The surface that the binder covers on its target, a DinB-like domain-containing protein from Bacillaceae, is mostly helical, with a few loops contributing. It mixes aromatic and aliphatic side chains with serines and histidines. The binder is a 93-residue minibinder.

Target sequence: MNHLTKGLYGENAHVNTLTLFDGLGIEQAGKVVLNQHSIWQILNHMIYWQEYILRLLKGKETVPPKHASETWPTEIKPSAKKDWELAVNKFIDGLNEAVGFAENEHGVSNGQVEHLLSLISHNSYHSGQVVIIRRFLNQWPPPTGGDTW

Starting binder sequence: GLEEAEELVERMARVMREVIRRMHREGEISDEEFERAMRAVERNREEVLRWVRERGGVSPAAVLAQVAVMAALNGYDFSIFDNFLMYFHHHHH

Backbone model:
């Protein structure tokens, strides 16, 4: 496992990103505490930037948001359990796609390395935020286990 | 190695300061927010350098993850970090 893949999963710094949202219900995902966005809003914000980075990795044309506020949903809570589950799966699928670029047998271009490093930074930041919120809500660790490293 | 990890920490701090200065110049943050953000970048830089040195160096990906996690744990302003991502992709690709 190369260093980019390890960084995408957070192995050297924080909880495994794949399990970050495990075991959280929609009531807790929609709570606003500590003067933070809800976990629902944070997850969708992470998805937004992950999809933006994936387009860059594919060499597609992209337009950055004019304002950071455009990357945050206004809804504080998921509408239904299914919406929550779909969003978590969408994040995990996108993360695994990014790992696919990191583990490319034919190499990773310098530009793609920069994109992957940016994704690592952004996902790790919000992973820390999510863990802090979950601990405050008495919702940590997940049932699948969460090392505190 | 250690030297490479330290250089990456310094590069990230420089980019963060560039973003903060741009946001301030464009009127997006107040003088007080500017001062607080600049102090937060320096605190983050010092903490991550200590972490890297205690380990004798780590991979570039681990440095970036640790810089980001420490920023969140220390209550670093989310809007500055989001602007770091937008600025980084807009001006450094």
């Amino acid at each position: 496992m190369n260093h980019l893949t390890k960084g995408l999963y957070g192995e050297n710094a924080h909880v495994n990103t794949l399990t970050l949202f495990d075991g959280l219900g929609i009531e807790q995902a929609g709570k606003v505490v500590l003067n933070q966005h809800s976990i629902w809003q944070i997850l969708n914000h992470m998805i937004y930037w992950q999809e933006y980075i994936l387009r860059l990795l594919k060499g597609k044309e992209t337009v950055p948001p004019k304002h950071a506020s455009e990357t945050w949903p206004t809804e504080i809570k998921p509408s239904a359990k299914k919406d929550w589950e779909l969003a978590v799966n969408k994040f995990i699928d996108g993360l695994n796609e990014a790992v696919g670029f990191a583990e490319n047998e034919h190499g990773v271009s310098n530009g793609q390395v920069e994109h992957l490093l940016s994704l690592i930074s952004h996902n790790s930041y919000h992973s820390g935020q999510v863990v802090i919120i979950r601990r405050f809500l008495n919702q940590w660790p997940p049932p699948t286990g969460g090392d505190t490293w | 190695g250690l030297e490479e990890a330290e250089e990456l920490v310094e590069r990230m701090a420089r980019v963060m300061r560039e973003v903060i200065r741009r946001m301030h110049r464009e009127g997006e943050i107040s003088d007080e927010e500017f001062e607080r953000a600049m102090r937060a970048v320096e605190r983050n830089r010092e903490e991550v350098l200590r972490w890297v040195r205690e380990r004798g160096g780590v991979s570039p990906a681990a440095v970036l993850a640790q810089v980001a996690v420490m920023a969140a744990l220390n209550g670093y302003d989310f809007s500055i970090f989001d602007n770091f991502l937008m600025y980084f992709h807009h001006h450094h690709h």

All structures here, and every verdict on whether a swap strengthens, weakens or preserves binding, are computed rather than measured. Each mutant is built on the running best and compared with it, beginning with the starting binder.

## Mutant 1: L64V

L64V, binder against the target: a large predicted improvement on the running best. With Leu64 in its third helix, the binder cannot be placed reliably on the target. With Val64 it settles, resting that side chain against the target's Leu117, Ile120 and Ser121. The shorter, still hydrophobic valine plausibly lets the helices come together. L64V is carried forward.

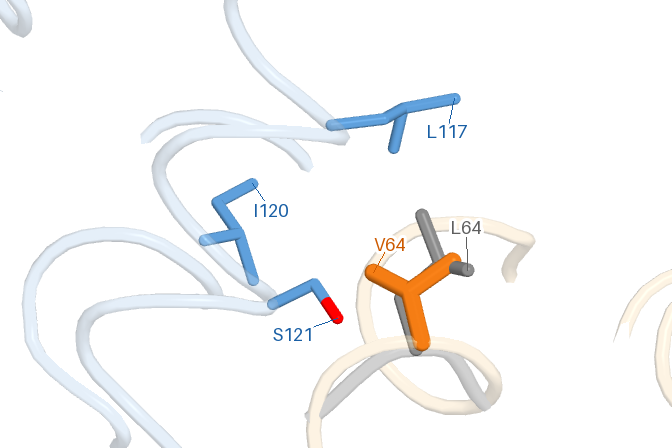
L64V, with the old side chain in gray, the new one in orange, and target residues Leu117, Ile120 and Ser121 in blue. The close-ups each come from a single predicted structure, whose polar contacts are dashed; the description keeps to bonds found in a majority of the models.

## Mutant 2: H89F

Provided H89F is present, the binder's hold on the target is expected to tighten. His89, in the binder's fourth helix, only grazes target Ser118, whereas Phe89 lies against both Ser118 and Leu117. A nonpolar ring probably suits the leucine better. Elsewhere, binder Val69 reaches target Ser124, while some contacts go, including a hydrogen bond from binder Asp82 to target Trp72. H89F is kept.

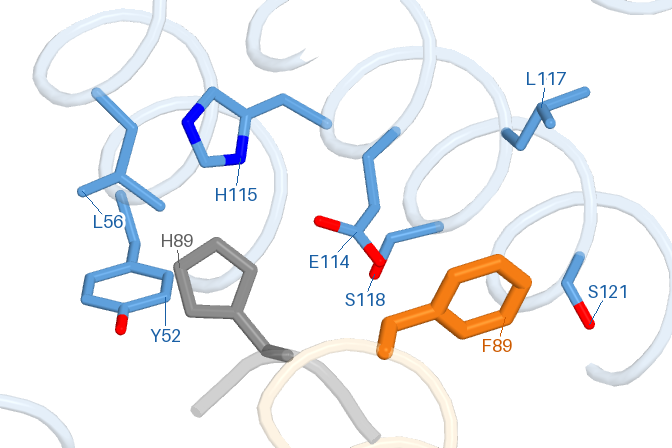
H89F among target residues including Glu114, Leu117 and Ser118.

## Mutant 3: V64N/H90L

Following V64N/H90L, predicted binding is sharply reduced. Binder Asn64 keeps target Leu117 and hydrogen-bonds to Ser121, but loses Ile120. Binder Leu90 leans on target Trp49 and Tyr52, where the histidine made only glancing contacts nearby. Burying a polar amide in place of valine may be costly, though the paired swaps cannot be separated. Neither is kept.

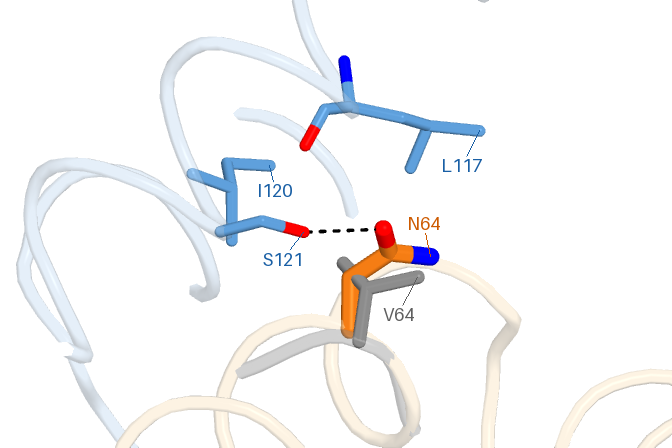
V64N beside target Leu117, Ile120 and Ser121.

## Mutant 4: V64P/F81Y

V64P/F81Y likely makes this a far looser binder than the running best. Beforehand, binder Val64 meets target Leu117 and Ile120, and binder Phe81 meets target Tyr125. Afterwards, no reliable bound arrangement emerges. Proline lacks the backbone hydrogen that a helix uses for bonding, making it the natural suspect, but this mutant does not isolate it. Both swaps are dropped.

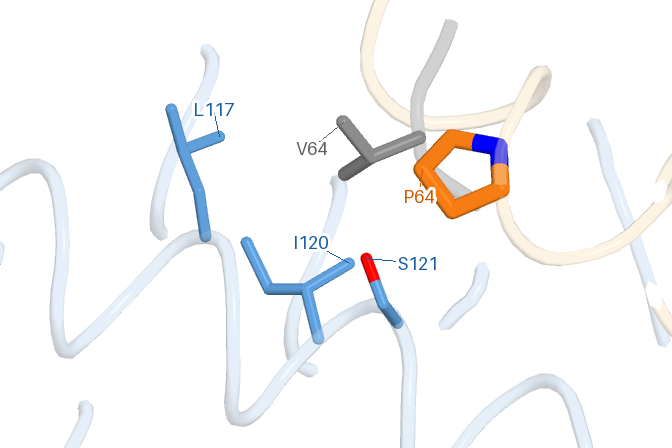
V64P with target Leu117, Ile120 and Ser121.

## Mutant 5: A68G

A68G comes out as a predicted improvement on the running best. Ala68, in the binder's third helix, presses against target Ser121, Ser124 and Tyr125, which Gly68 merely brushes. In exchange, binder Pro60 meets target Leu117, the backbone of binder Val64 hydrogen-bonds to target Ser121, and binder Asp82 hydrogen-bonds to target His45. Glycine usually costs helix stability, but removing the methyl group seems to let its neighbours sit closer. A68G is carried forward.

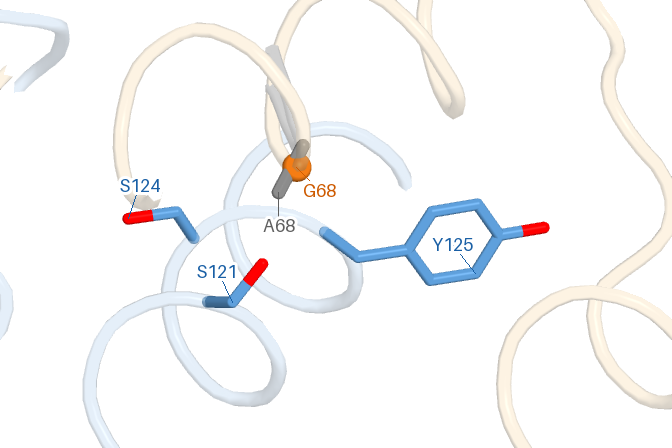
A68G facing target Ser121, Ser124 and Tyr125.

## Mutant 6: V64L

With V64L present, the modelled hold on the target loosens greatly. The restored leucine still touches target Leu117 and Ser121 and keeps the backbone hydrogen bond, but misses Ile120. Binder Pro60 comes off target Leu117, and binder Asp82 and Leu85 come off target Trp49. The longer side chain apparently disturbs the seating of both contacting helices. Val64 stays.

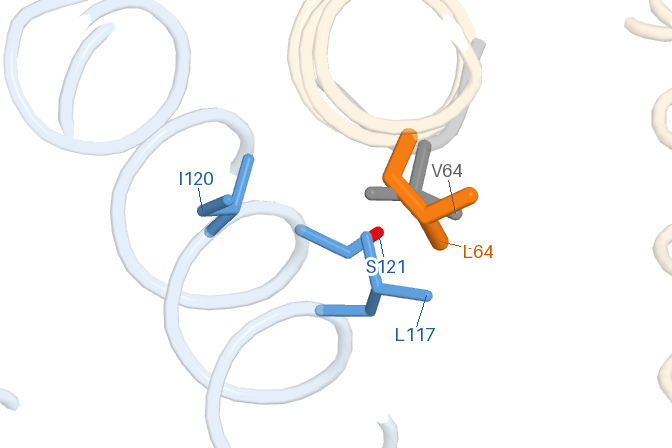
V64L against target Leu117, Ile120 and Ser121.

## Mutant 7: G68E

Following G68E, computed binding falls steeply. Binder Gly68 skims target Ser121, Ser124 and Tyr125, but with glutamate the binder has no dependable placement. Since even alanine fares worse than glycine here, there is probably no room for a long, charged side chain. Gly68 stays.

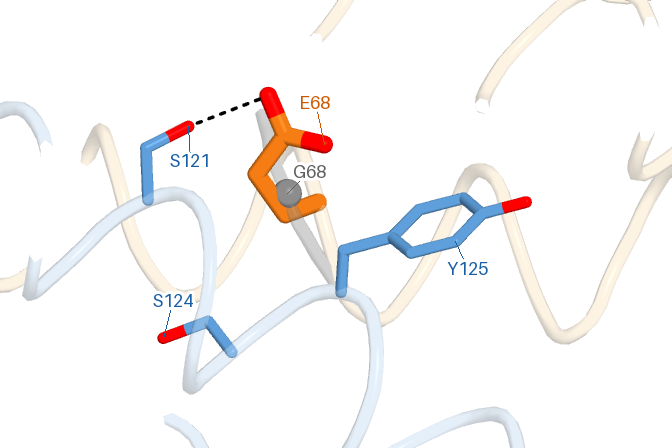
G68E with target Ser121, Ser124 and Tyr125.

## Mutant 8: H92N

H92N likely makes the binder neither tighter nor looser than the running best. His92, in the binder's tail, rests on target Pro64, while Asn92 finds no lasting partner. This peripheral contact appears to be worth little. The swap is not kept.

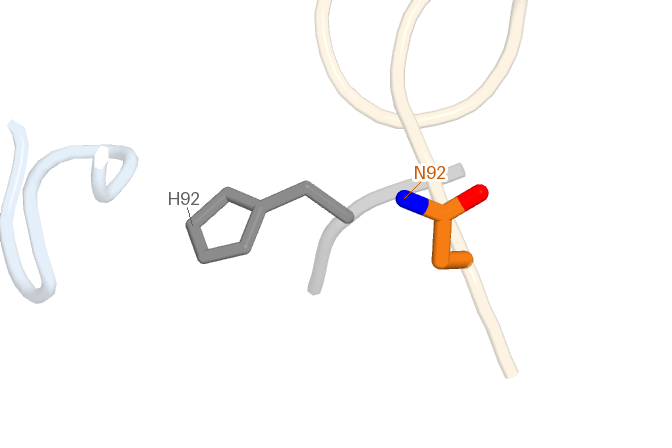
H92N, with the old binder laid onto the new pose and no target residue near enough to draw.

## Mutant 9: A72L

A72L, binder against the target: a large predicted regression. Ala72, in the binder's third helix, fits against target Tyr125 and Gly128, and leucine extends that reach to Gln129 and Ile132. Binder Met86 gains target Pro65, but binder Leu73 loses target Ile132 and Trp149, and binder Asp82 loses target Trp49. The added bulk seems to win its contacts by displacing others. Ala72 stays.

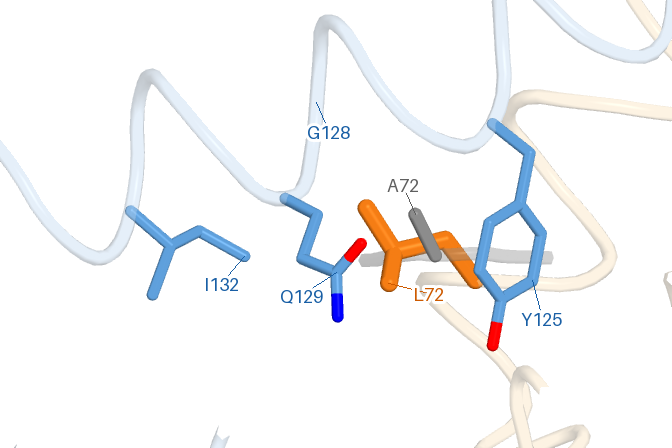
A72L near target Tyr125, Gly128, Gln129 and Ile132.

## Mutant 10: Q66L

With Q66L in place, the binder's grip is expected to stay about the same. Binder Gln66 sits at the fringe of target Asn12 and Ala13, and leucine makes firmer contact with Ala13. That small nonpolar patch probably adds too little to matter. The running best is unchanged.

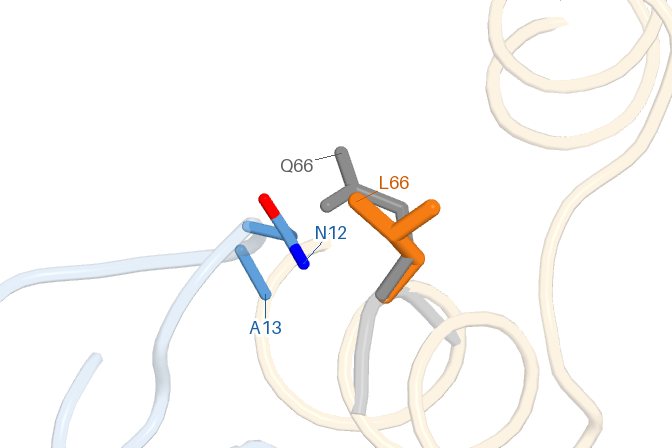
Q66L beside target Asn12 and Ala13.

## Mutant 11: A72K

Following A72K, predicted binding is greatly reduced. Lysine keeps alanine's contacts with target Tyr125 and Gly128, adds Gln129 and Ile132, and hydrogen-bonds to target Gln36. At target Ser121, binder Phe81 replaces binder Leu85. Leucine and lysine differ in chemistry yet both fare badly, which points to size as the trouble at position 72. The swap is dropped.

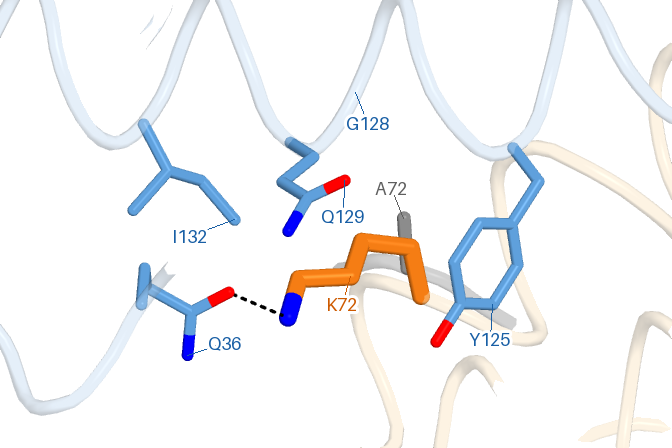
A72K among target Gln36, Tyr125, Gly128, Gln129 and Ile132.

## Mutant 12: D77V

D77V likely makes a looser binder than the running best. Either side chain at this binder loop position only just reaches target Tyr125. Binder Leu73 loses target Trp149, while binder Gln66 and Phe81 gain target Ala13 and Ser121, respectively. These contacts do not clearly explain the result, though aspartate may help cap the start of the fourth helix. Asp77 stays.

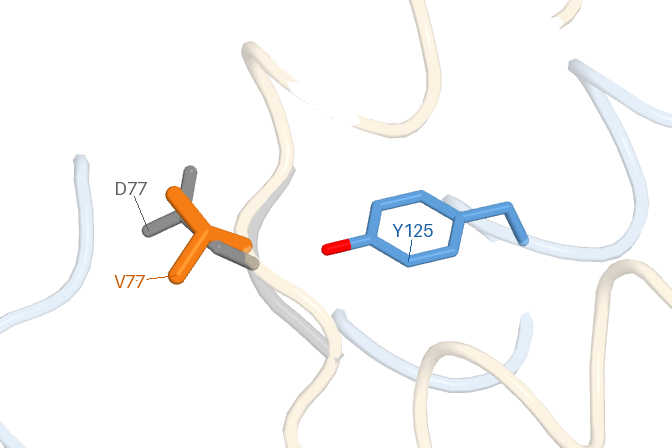
D77V near target Tyr125.

## Mutant 13: F81Y

F81Y brings essentially no predicted change from the running best. The ring, in the binder's fourth helix, still lies against target Tyr125, and the new hydroxyl hydrogen-bonds to target Ser121. That bond may only repay the cost of taking the hydroxyl out of water. The result also suggests that proline caused the damage in V64P/F81Y, although that mutant still had Ala68. Phe81 stays.

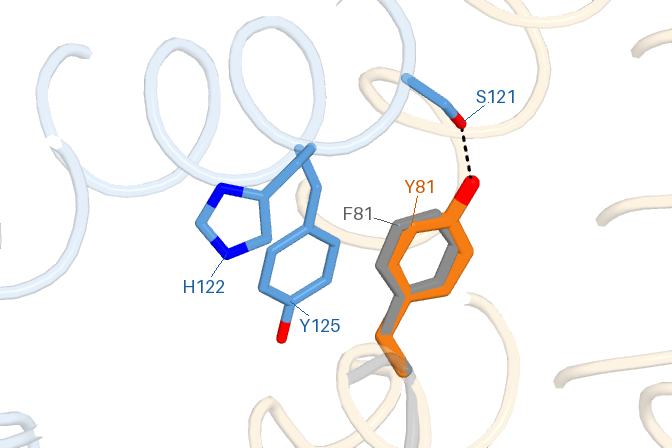
F81Y with target Ser121, His122 and Tyr125.

## Mutant 14: V64M

Provided V64M is present, the binder's hold is predicted to loosen greatly. Like leucine, methionine retains target Leu117 and Ser121 but gives up Ile120. Binder Asp82 and Leu85 lose target Trp49, and Leu85 also leaves target Ser121. New contacts, including a salt bridge from binder Arg11 to target Glu114, do not compensate. The site again appears to prefer a compact side chain, and Val64 stays.

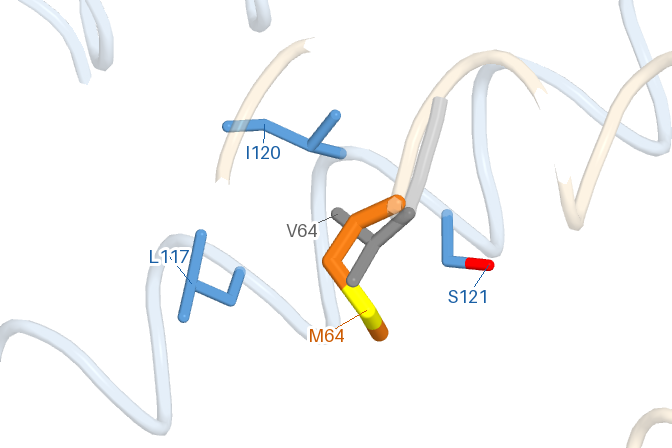
V64M against target Leu117, Ile120 and Ser121.

## Mutant 15: F89W

Following F89W, modelled binding is reduced. Both rings touch target Glu114, Leu117 and Ser118, but their neighbours rearrange. Binder His90 moves its hydrogen bond from target Ser118 to Tyr52, binder Met86 shifts from target Tyr52 to Pro65, and binder Asp82 loses target Trp49. The larger ring may nudge the fourth helix out of place. Phe89 stays.

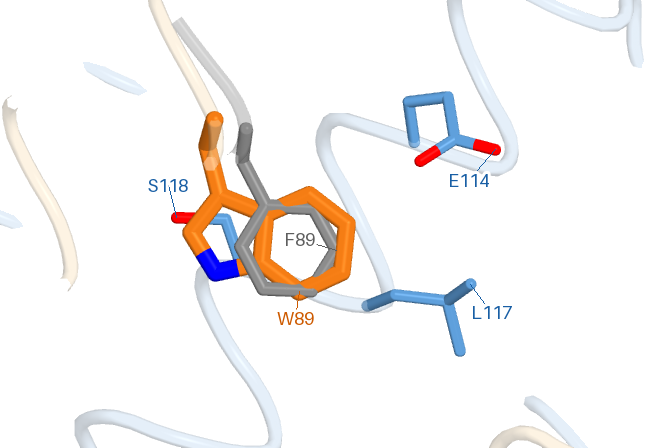
F89W beside target Glu114, Leu117 and Ser118.

## Mutant 16: A71S/Y76I

A71S/Y76I likely makes a tighter binder than the running best. Ser71, in the binder's third helix, touches target Tyr125 as alanine did. Ile76, in the following loop, preserves a backbone hydrogen bond to that same tyrosine. Binder Val69 gains target Ala13, but the contacts otherwise say little about the improvement, and neither swap can be credited alone. Both are kept.

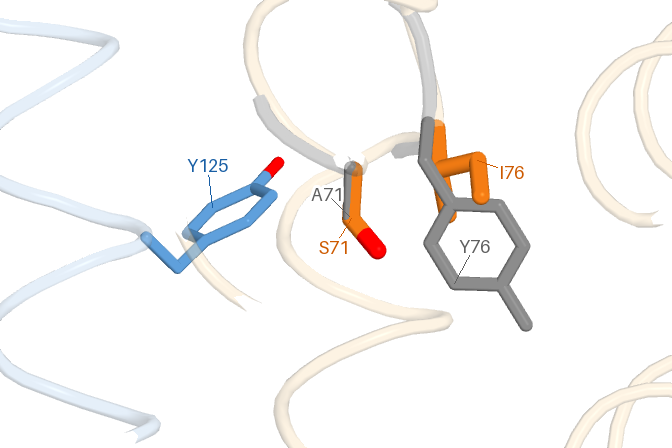
A71S/Y76I around target Tyr125.

## The overall best

The best design carries L64V/A68G/A71S/Y76I/H89F. It is predicted to bind far better than the start, with a confidently modelled interface.

Final binder sequence: GLEEAEELVERMARVMREVIRRMHREGEISDEEFERAMRAVERNREEVLRWVRERGGVSPAAVVAQVGVMSALNGIDFSIFDNFLMYFFHHHH

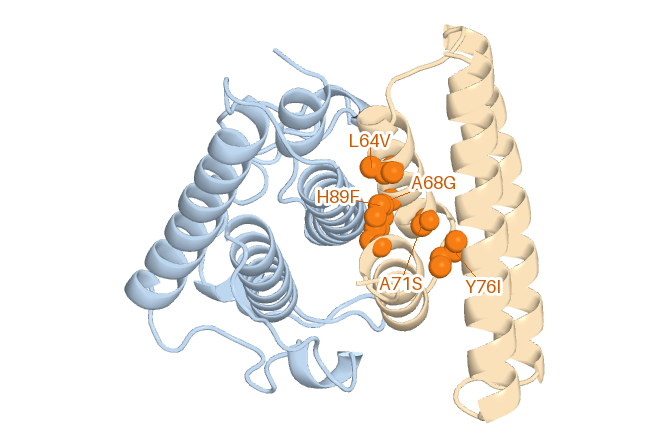
The whole final complex, with the target in pale blue, the binder in pale orange and side chains that differ from the start as orange spheres.

## What this target wants

The predictions favor a binder helix lying close along the target helix from Leu117 to Ile132. On the binder, that means a compact, hydrophobic valine at 64 to meet target Leu117, Ile120 and Ser121, glycine at 68, and alanine at 72 opposite target Gly128. Binder Val69 and Leu73 extend the nonpolar contact to target Trp149, and binder Ser71 and Ile76 are favored as a pair beside target Tyr125.

The binder's fourth helix supplies larger side chains. At 89, phenylalanine is favored over histidine or tryptophan against target Leu117 and Ser118. At 81, phenylalanine and tyrosine serve about equally against target Tyr125. In the final model, binder Phe78 also meets that tyrosine, binder Leu85 and Met86 cover target Trp49, and binder Asp82 hydrogen-bonds to target His45 and His122, although these positions were not varied.

The predictions disfavor extra bulk at binder positions 64, 68 and 72, valine in place of Asp77, and probably asparagine or proline at 64. The swaps tried at 66 and 92 make little difference. On this surface, an added contact or hydrogen bond is not enough to improve predicted binding, and the favored side chains appear to be those that let both helices stay seated.